The binder covers a mostly helical surface of a PPM-type phosphatase domain-containing protein from Bacillota, where exposed leucine and phenylalanine side chains lie among polar and charged ones. All structures and binding effects described here come from computation, not from experiment.

Target sequence: MQAWGLTDPGCVRVQNQDAYGVHTFEEDSLLCTVCDGMGGAKSGNVASSLALQIFMQEVTRLRKPGMSQEQAGQMFREAVRLANFTVYDQSRQFEDFEGMGTTLVAAYVDHQMAVIANVGDSRCYLLNREGVRCLTTDHSLVQLMVQRGELSREQAKNYPGKNLITRAIGTEPGVECDLFYQPVQKGDYLLLCTDGLSNLLDDQEILFEVVHGVNKQLCCQRLLGICQERGAPDNVTSVLIVI

Starting minibinder: MRFSEEERRELRELIAEVKEEMREAGGDRERIEEVREKFMPEISYYYARAFFYGLEEEDRELAREGRRVLFDQ

Structure prediction before any mutation:
């Protein structure tokens, strides 16, 4: 089981407010996390970096071999809450950090079990020779509008408020993540990414590069290249997990 | 609930390291910000562990010292 990540500022932004982490445990298990920071000046970079570090450290402390999916889900809830506590506390104590926050999407994989946590509009996809499925549901205004029948998914792609999120790490005293439980097997791939990627590539393009692309180690680089050819107006980050 | 003995040792070593690098930075604001960027995540982790989970007073006080040496308040 292997994972590779890549992050890039894109073609327009001066700073990269995205962050990612990959951690391999003993045995055939790993943790991958992607964060998309938001806030003025440098505060988005602080939010994403801090949430990532706190989350990854706490998961590593709590993780034990052979955890059930329910135990791994609880581990993720606790780590998300600790990350939120930390970012929110910093945003309250320092004027430069007021209002900062970040998305967080994470995958814990242990043999044939994957547990996914999500706060915000970063995503986790499941991909294999049968197709592509987005495991996570965006915490965004457009997702809410699609769920209410006010927009189609096609209309949401170009909606002038598509970047507005409804939930983030660090913006309020408390936050709850969504949890998804996914059985996985050899031949499956998981892709975690920020909206800098998913706004520019459709599901079938992602599927092609992940499943049919040669050299899985370079997959994130190929995805980034496509985003750059399309102007990459936002930071671009992805992590590929090969089951 | 309390930090493990290893965690407590690590935090004390971290605090000592921050103090040394701040001393070396003197009053240079740019160097101070570099030290803050370097140590803030780990100091913040111990602070969050102590205060979010409500650890023992000794552990909370140690974590508070970590934040103080990094931020001067």
């Amino acid at each position: 089981m292997q994972a590779w990540g890549l992050t890039d500022p894109g073609c327009v932004r001066v700073q990269n407010q995205d962050a990612y982490g990959v951690h391999t445990f003993e045995e055939d298990s790993l943790l991958c996390t992607v964060c998309d920071g938001m806030g003025g000046a440098k505060s988005g970079n602080v939010a994403s970096s801090l949430a990532l570090q706190i989350f990854m450290q706490e998961v590593t402390r709590l993780r034990k071999p052979g955890m059930s999916q329910e135990q791994a889900g609880q581990m993720f809830r606790e780590a998300v809450r600790l990350a939120n506590f930390t970012v929110y506390d910093q945003s309250r104590q320092f004027e430069d950090f007021e209002g900062m926050g970040t998305t967080l999407v994470a995958a814990y994989v242990d043999h044939q079990m994957a547990v996914i946590a999500n706060v915000g509009d970063s995503r986790c996809y499941l991909l294999n020779r049968e197709g592509v499925r987005c495991l996570t549901t965006d915490h965004s205004l457009v997702q809410l509008m699609v769920q209410r029948g006010e927009l189609s998914r096609e209309q949401a792609k170009n909606y002038p408020g598509k970047n507005l999120i409804t939930r983030a790490i660090g913006t309020e005293p408390g936050v709850e993540c969504d949890l998804f439980y996914q059985p996985v097997q050899k031949g499956d791939y998981l892709l975690l990414c920020t909206d800098g990627l998913s706004n520019l590539l459709d599901d079938q393009e992602i599927l092609f590069e992940v499943v049919h692309g040669v050299n899985k180690q370079l997959c994130c680089q190929r995805l980034l290249g496509i985003c750059q050819e399309r102007g990459a107006p936002d930071n671009v980050t992805s992590v590929l997990i090969v089951i | 609930m309390r930090f493990s003995e290893e965690e407590r040792r690590e935090l004390r070593e971290l605090i000592a390291e921050v103090k040394e690098e701040m001393r070396e930075a003197g009053g240079d604001r740019e160097r101070i910000e570099e030290v803050r960027e370097k140590f803030m995540p780990e100091i913040s982790y111990y602070y969050a562990r102590a205060f979010f989970y409500g650890l023992e007073e000794e552990d909370r006080e140690l974590a508070r010292e970590g934040r103080r040496v990094l931020f001067d308040q």

The binder's second helix lies across this surface, and its third helix reaches target Asp89, Gln93 and Phe94. Mutations are always in the binder, and each variant is compared with its parent, the best design so far.

## Variant 1

Tyr53, which hydrogen-bonds to target Glu58 and rests on Leu82, goes to Glu. The variant ranks far worse, and no reliable binding pose emerges. Losing the ring and placing a negative charge near target Glu58 probably both hurt.

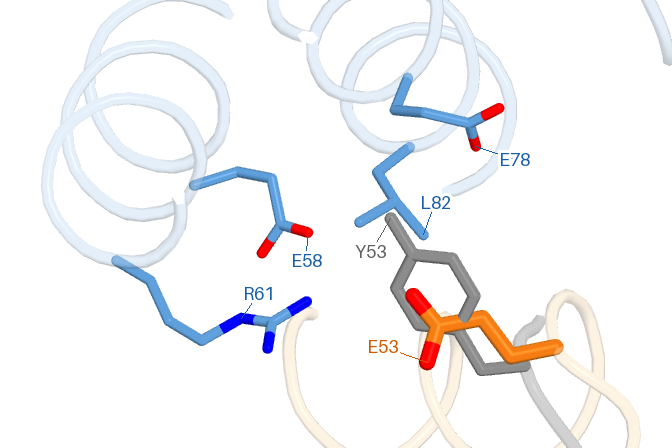
Tyr53 to Glu near target Glu58 and Leu82, with the old side chain gray, the new one orange and target residues blue. The close-ups each come from a single predicted structure, whose polar contacts are dashed; only those that persist from model to model count as bonds in the text.

## Variant 2

The mutation is Ser44 to Leu, replacing a hydrogen bond donor to target Gln90. Predicted binding is improved, and this becomes the parent. Leu44 packs against target Leu50, Thr86 and Gln90, while binder Tyr53 loses touch with Leu82. Burying more nonpolar surface appears to outweigh the lost hydrogen bond.

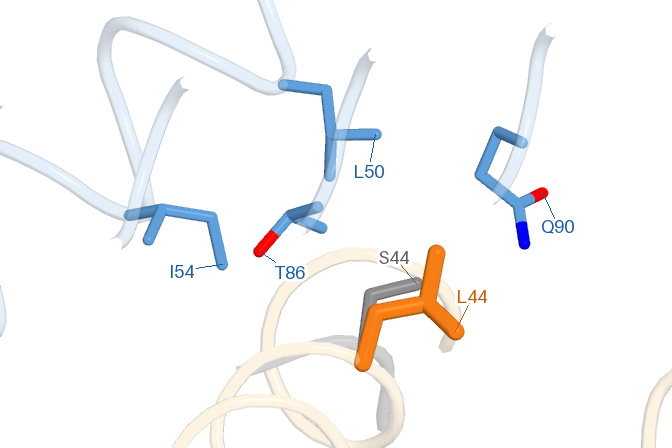
Ser44 to Leu, with target Leu50, Ile54, Thr86 and Gln90.

## Variant 3

This variant combines Leu44 to Glu, Ala48 to Leu and Phe52 to Val. Leu44 touches target Leu50, Thr86 and Gln90; Ala48 and Phe52 meet Leu82 and Phe85, with Phe52 also reaching Arg81. It ranks far lower, with no dependable pose. Charge at 44, crowding at 48 or the missing ring at 52 could each be responsible.

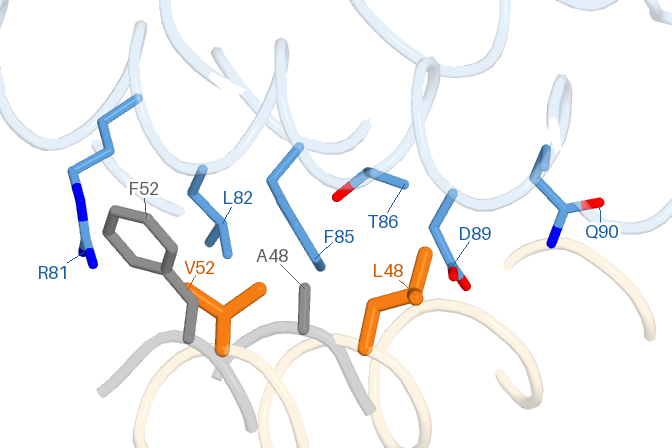
Phe52 to Val and Ala48 to Leu, near target Arg81, Leu82 and Phe85.

## Variant 4

The mutations are Met22 to Ile, Pro41 to Ala and Phe52 to Tyr. Met22 has no stable target contact, Pro41 touches target Gln53, and Phe52 covers Arg81, Leu82 and Phe85. The variant ranks better, so all three carry forward. The contacts stay the same and leave the gain unexplained. Replacing proline may steady the helix, but no mutation is tested alone.

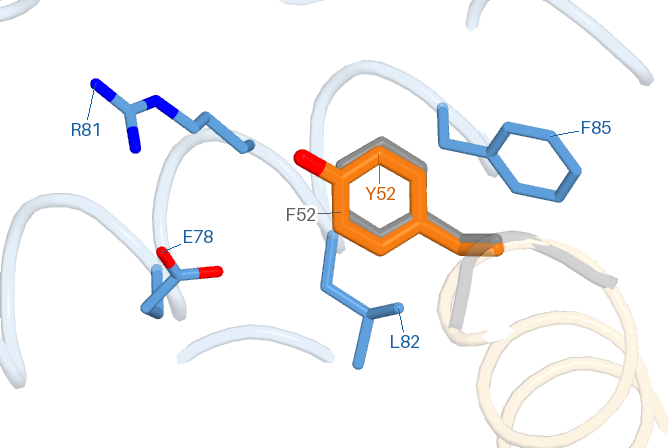
Phe52 to Tyr, with target Glu78, Arg81, Leu82 and Phe85.

## Variant 5

Phe51 goes to Leu, Tyr52 to Phe and Arg67 to Glu. Both rings touch target Phe85, and Arg67 forms a salt bridge with target Asp89 and a hydrogen bond with Gln93. Predicted binding is greatly reduced. Leu51 and Phe52 keep the old contacts and binder Ala48 gains target Thr86, but Glu67 only grazes Gln93. The charge reversal is the likeliest cause, though not isolated here.

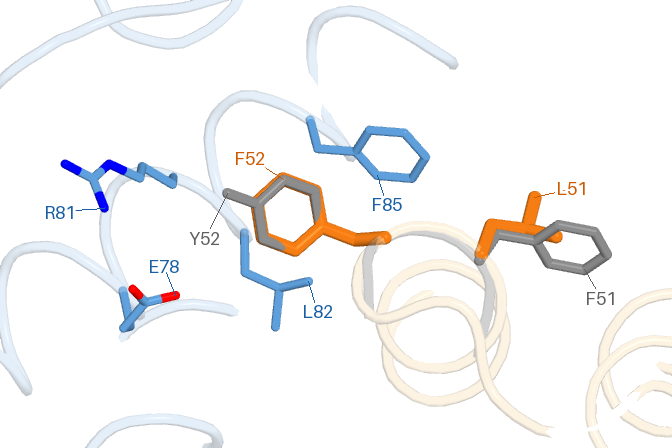
Tyr52 to Phe and Phe51 to Leu, near target Arg81, Leu82 and Phe85.

## Variant 6

Here the changes are Tyr45 to His, Ala48 to Val and Arg67 to Val. Tyr45 lies against target Ile54, Gln57, Glu58 and Leu82, hydrogen-bonding to Glu58; Ala48 meets Leu82 and Phe85; Arg67 pairs with Asp89. The result ranks far worse, and its placement is uncertain. A smaller ring, a branched side chain in a close fit and a lost charge may all contribute.

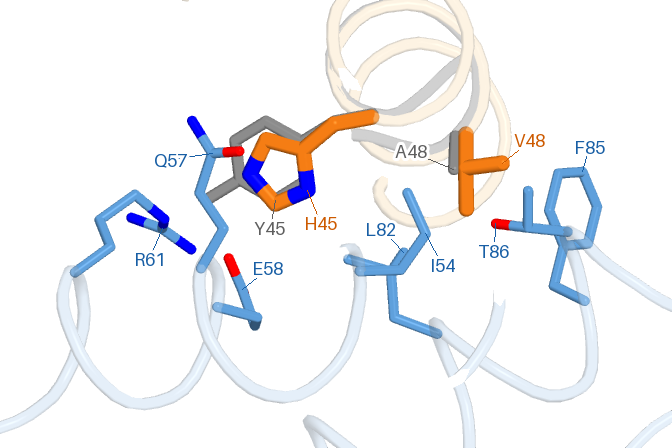
Tyr45 to His and Ala48 to Val, overlaid on the parent's pose near target Ile54, Glu58, Leu82 and Phe85.

## Variant 7

Arg67, the partner of target Asp89 and Gln93, changes alone to His. This ranks far lower. His67 still hydrogen-bonds to Gln93, but the packing there and the salt bridge are gone. The position seems to need arginine's reach and charge, which also fits variants 5 and 6.

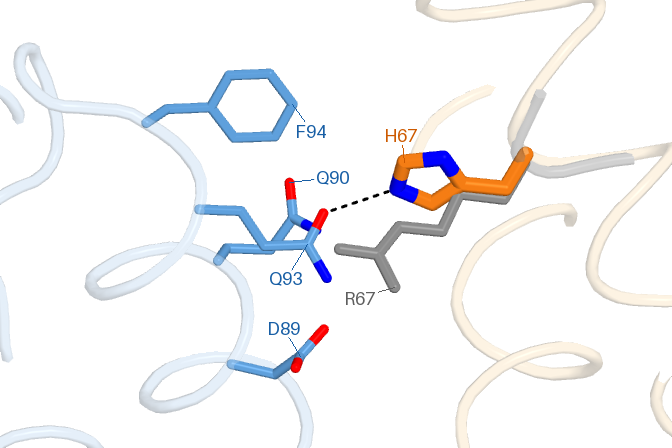
Arg67 to His, with target Asp89, Gln90, Gln93 and Phe94.

## Variant 8

Glu17, in the first helix and without a lasting target contact, becomes Ala. Predicted binding is essentially unchanged, and the parent stays. Ala17 also sits away from the interface, which probably explains the indifference.

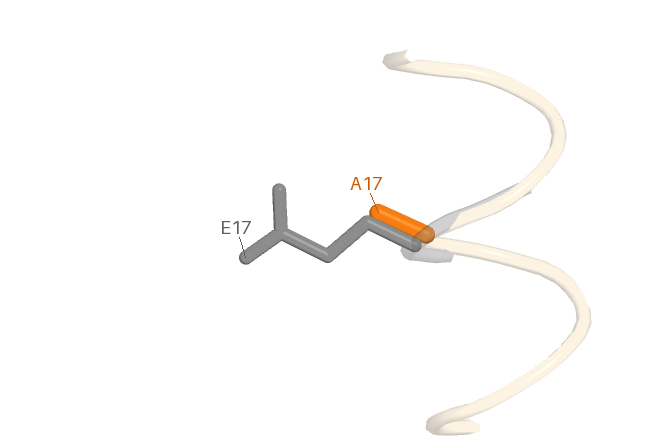
Glu17 to Ala, with no target residue near enough to draw.

## Variant 9

The variant carries Glu37 to Asp, Met40 to Arg and Leu55 to Tyr. Met40 only brushes target Val46 and Gln90, and the others make no consistent contact. It ranks higher and becomes the parent.

Asp37 forms a salt bridge with target Lys42. Arg40 packs on target Val46, Leu50 and Phe97 and hydrogen-bonds to Gln90, while Tyr55 skims Arg61. Elsewhere, binder Tyr45 gains a hydrogen bond to the target's Gln57 backbone, Tyr53 regains Leu82, and Phe71 meets Gln90. Arginine's long stem and polar tip plausibly suit this mixed patch, but the credit belongs to the set.

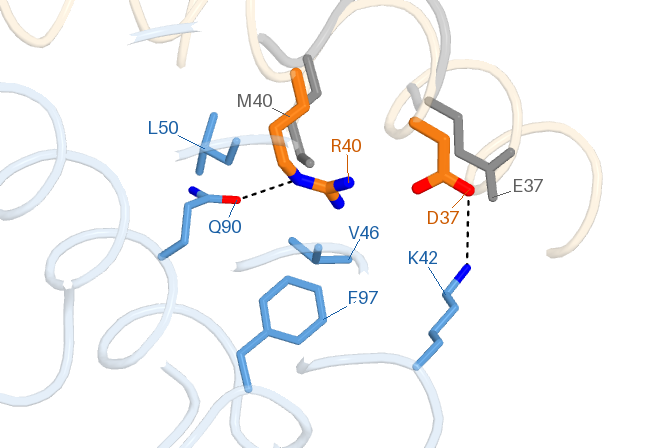
Met40 to Arg and Glu37 to Asp, with target Lys42, Val46, Leu50, Gln90 and Phe97.

## Variant 10

Tyr53 to Ala removes the ring that touches target Leu82 and hydrogen-bonds to Glu58. The variant ranks worse. Ala53 makes no stable contact, suggesting that the tyrosine is useful in itself and that variant 1 suffered from more than added charge.

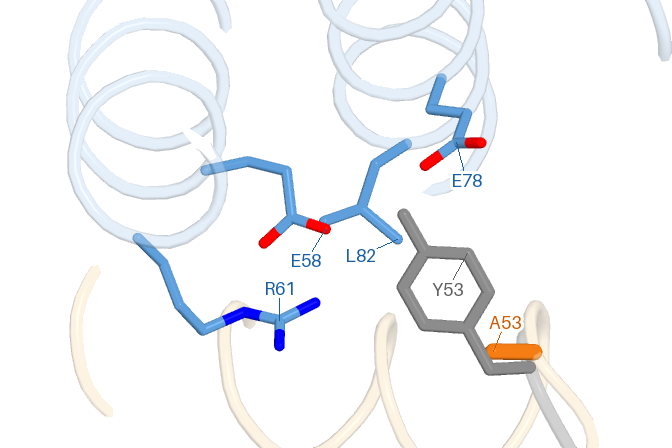
Tyr53 to Ala, with target Glu58, Arg61, Glu78 and Leu82.

## Variant 11

Asp37, Arg40 and Leu44 all become Glu. Asp37 pairs with target Lys42, while the other two share Leu50 and Gln90. Predicted binding is sharply reduced. The salt bridge disappears and Glu40 hardly reaches the target. Glu44 keeps Leu50 and hydrogen-bonds to Gln90, but lies near target Asp89, which probably repels it. Binder Tyr53 and Phe71 also lose packing.

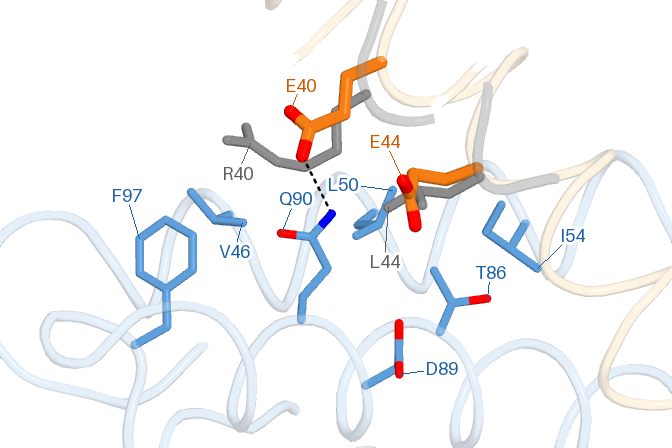
Leu44 to Glu and Arg40 to Glu, near target Leu50, Asp89, Gln90 and Phe97.

## Variant 12

The mutations are Tyr45 to Ser, Tyr47 to Ile and Phe51 to Tyr. Tyr45 spans target Ile54, Gln57, Glu58 and Leu82, and the other rings touch Phe85. This design ranks far worse and has no trustworthy pose. Serine is probably too short to replace Tyr45, although the changes around Phe85 may matter too.

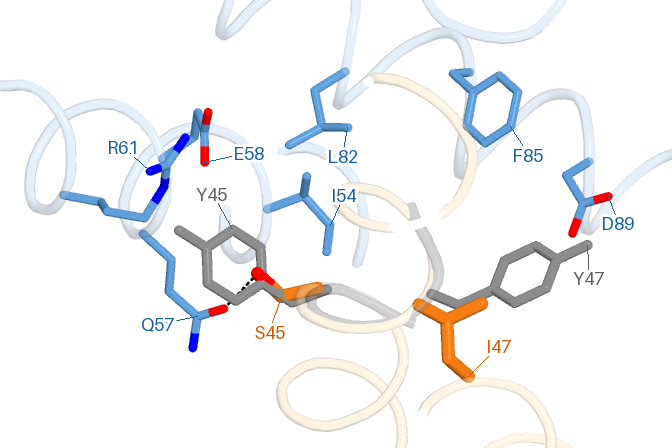
Tyr45 to Ser and Tyr47 to Ile, near target Ile54, Gln57, Glu58, Leu82 and Phe85.

## Variant 13

Arg40 goes to Ser, Leu44 to Gly and Tyr53 to His. The first two cover target Leu50 and Gln90, and Tyr53 meets Glu58 and Leu82. The variant ranks much lower. Each replacement makes only glancing contact, though binder Arg36 now touches target Phe94. Lost packing is the likely cause, and glycine may also loosen the helix.

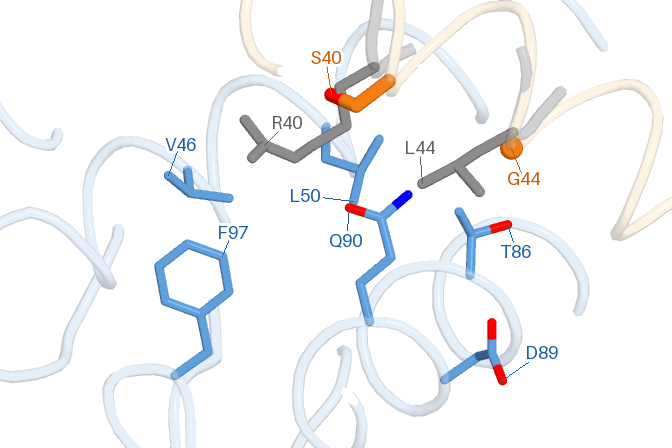
Leu44 to Gly and Arg40 to Ser, near target Val46, Leu50, Thr86 and Gln90.

## Variant 14

Arg40 to Ala and Leu44 to Gln alter the same patch around target Leu50, while Asp72 to Ser changes a loop residue that grazes target Gln93. Predicted binding is reduced. Ala40 and Ser72 make no steady contact, and Gln44 offers only a hydrogen bond to target Gln90. Binder Tyr47 loses target Phe85, and Phe71 loses Gln90. As with Ser44, a hydrogen bond seems a poor substitute for packing.

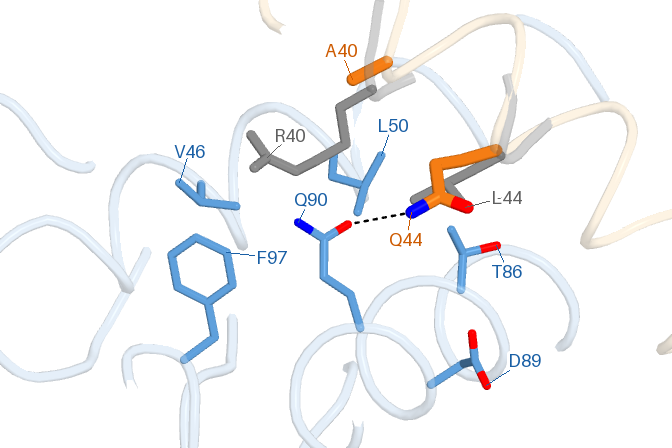
Leu44 to Gln and Arg40 to Ala, near target Leu50, Thr86, Gln90 and Phe97.

## Variant 15

Arg49, which lies against target Arg61 despite their like charges, becomes Val. The variant ranks far worse. Val49 only brushes target Glu58 and Leu82, binder Tyr45 loses its bond to the Gln57 backbone, and Tyr53 loses Leu82. Arginine may support these neighboring rings, a benefit that apparently exceeds any repulsion.

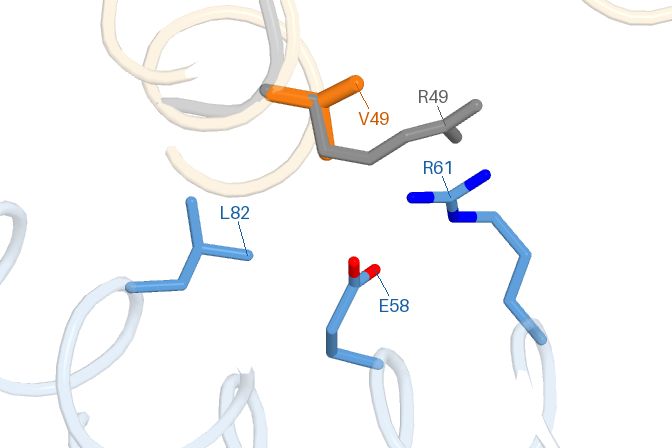
Arg49 to Val, with target Glu58, Arg61 and Leu82.

## The final design

Variant 9 is the best overall and ranks far better than the start, with a confidently predicted interface. It carries Met22 to Ile, Glu37 to Asp, Met40 to Arg, Pro41 to Ala, Ser44 to Leu, Phe52 to Tyr and Leu55 to Tyr.

Final sequence: MRFSEEERRELRELIAEVKEEIREAGGDRERIEEVRDKFRAEILYYYARAFYYGYEEEDRELAREGRRVLFDQ

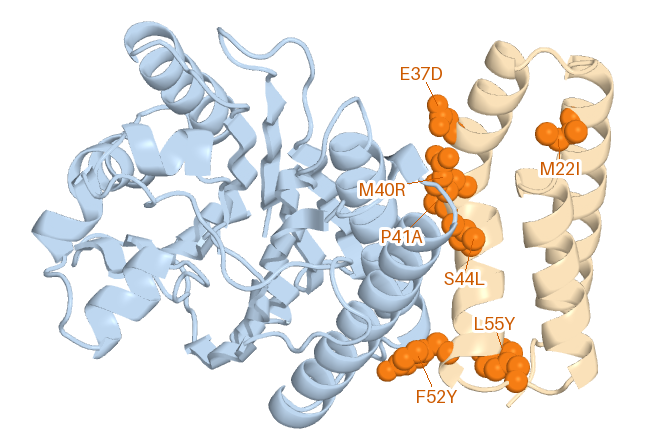
The final complex, with the target pale blue, the binder pale orange and side chains that differ from the start as orange spheres.

## What this target wants

Single mutations give the clearest evidence. The predictions favor a nonpolar leucine at binder position 44 against target Leu50, tyrosine at 53 beside Glu58 and Leu82, arginine at 49 beside Arg61, and arginine at 67 reaching Asp89 and Gln93.

Combined mutations suggest, less firmly, tyrosine at binder position 45, a small residue at 48, and aromatic rings at 47, 51 and 52 around target Phe85. They also favor Arg40 over target Val46, Leu50 and Phe97, and Asp37 facing Lys42.

The predictions disfavor acidic side chains near target Glu58 or Asp89, shortening the residues that span the interface, and trading nonpolar packing for a lone hydrogen bond.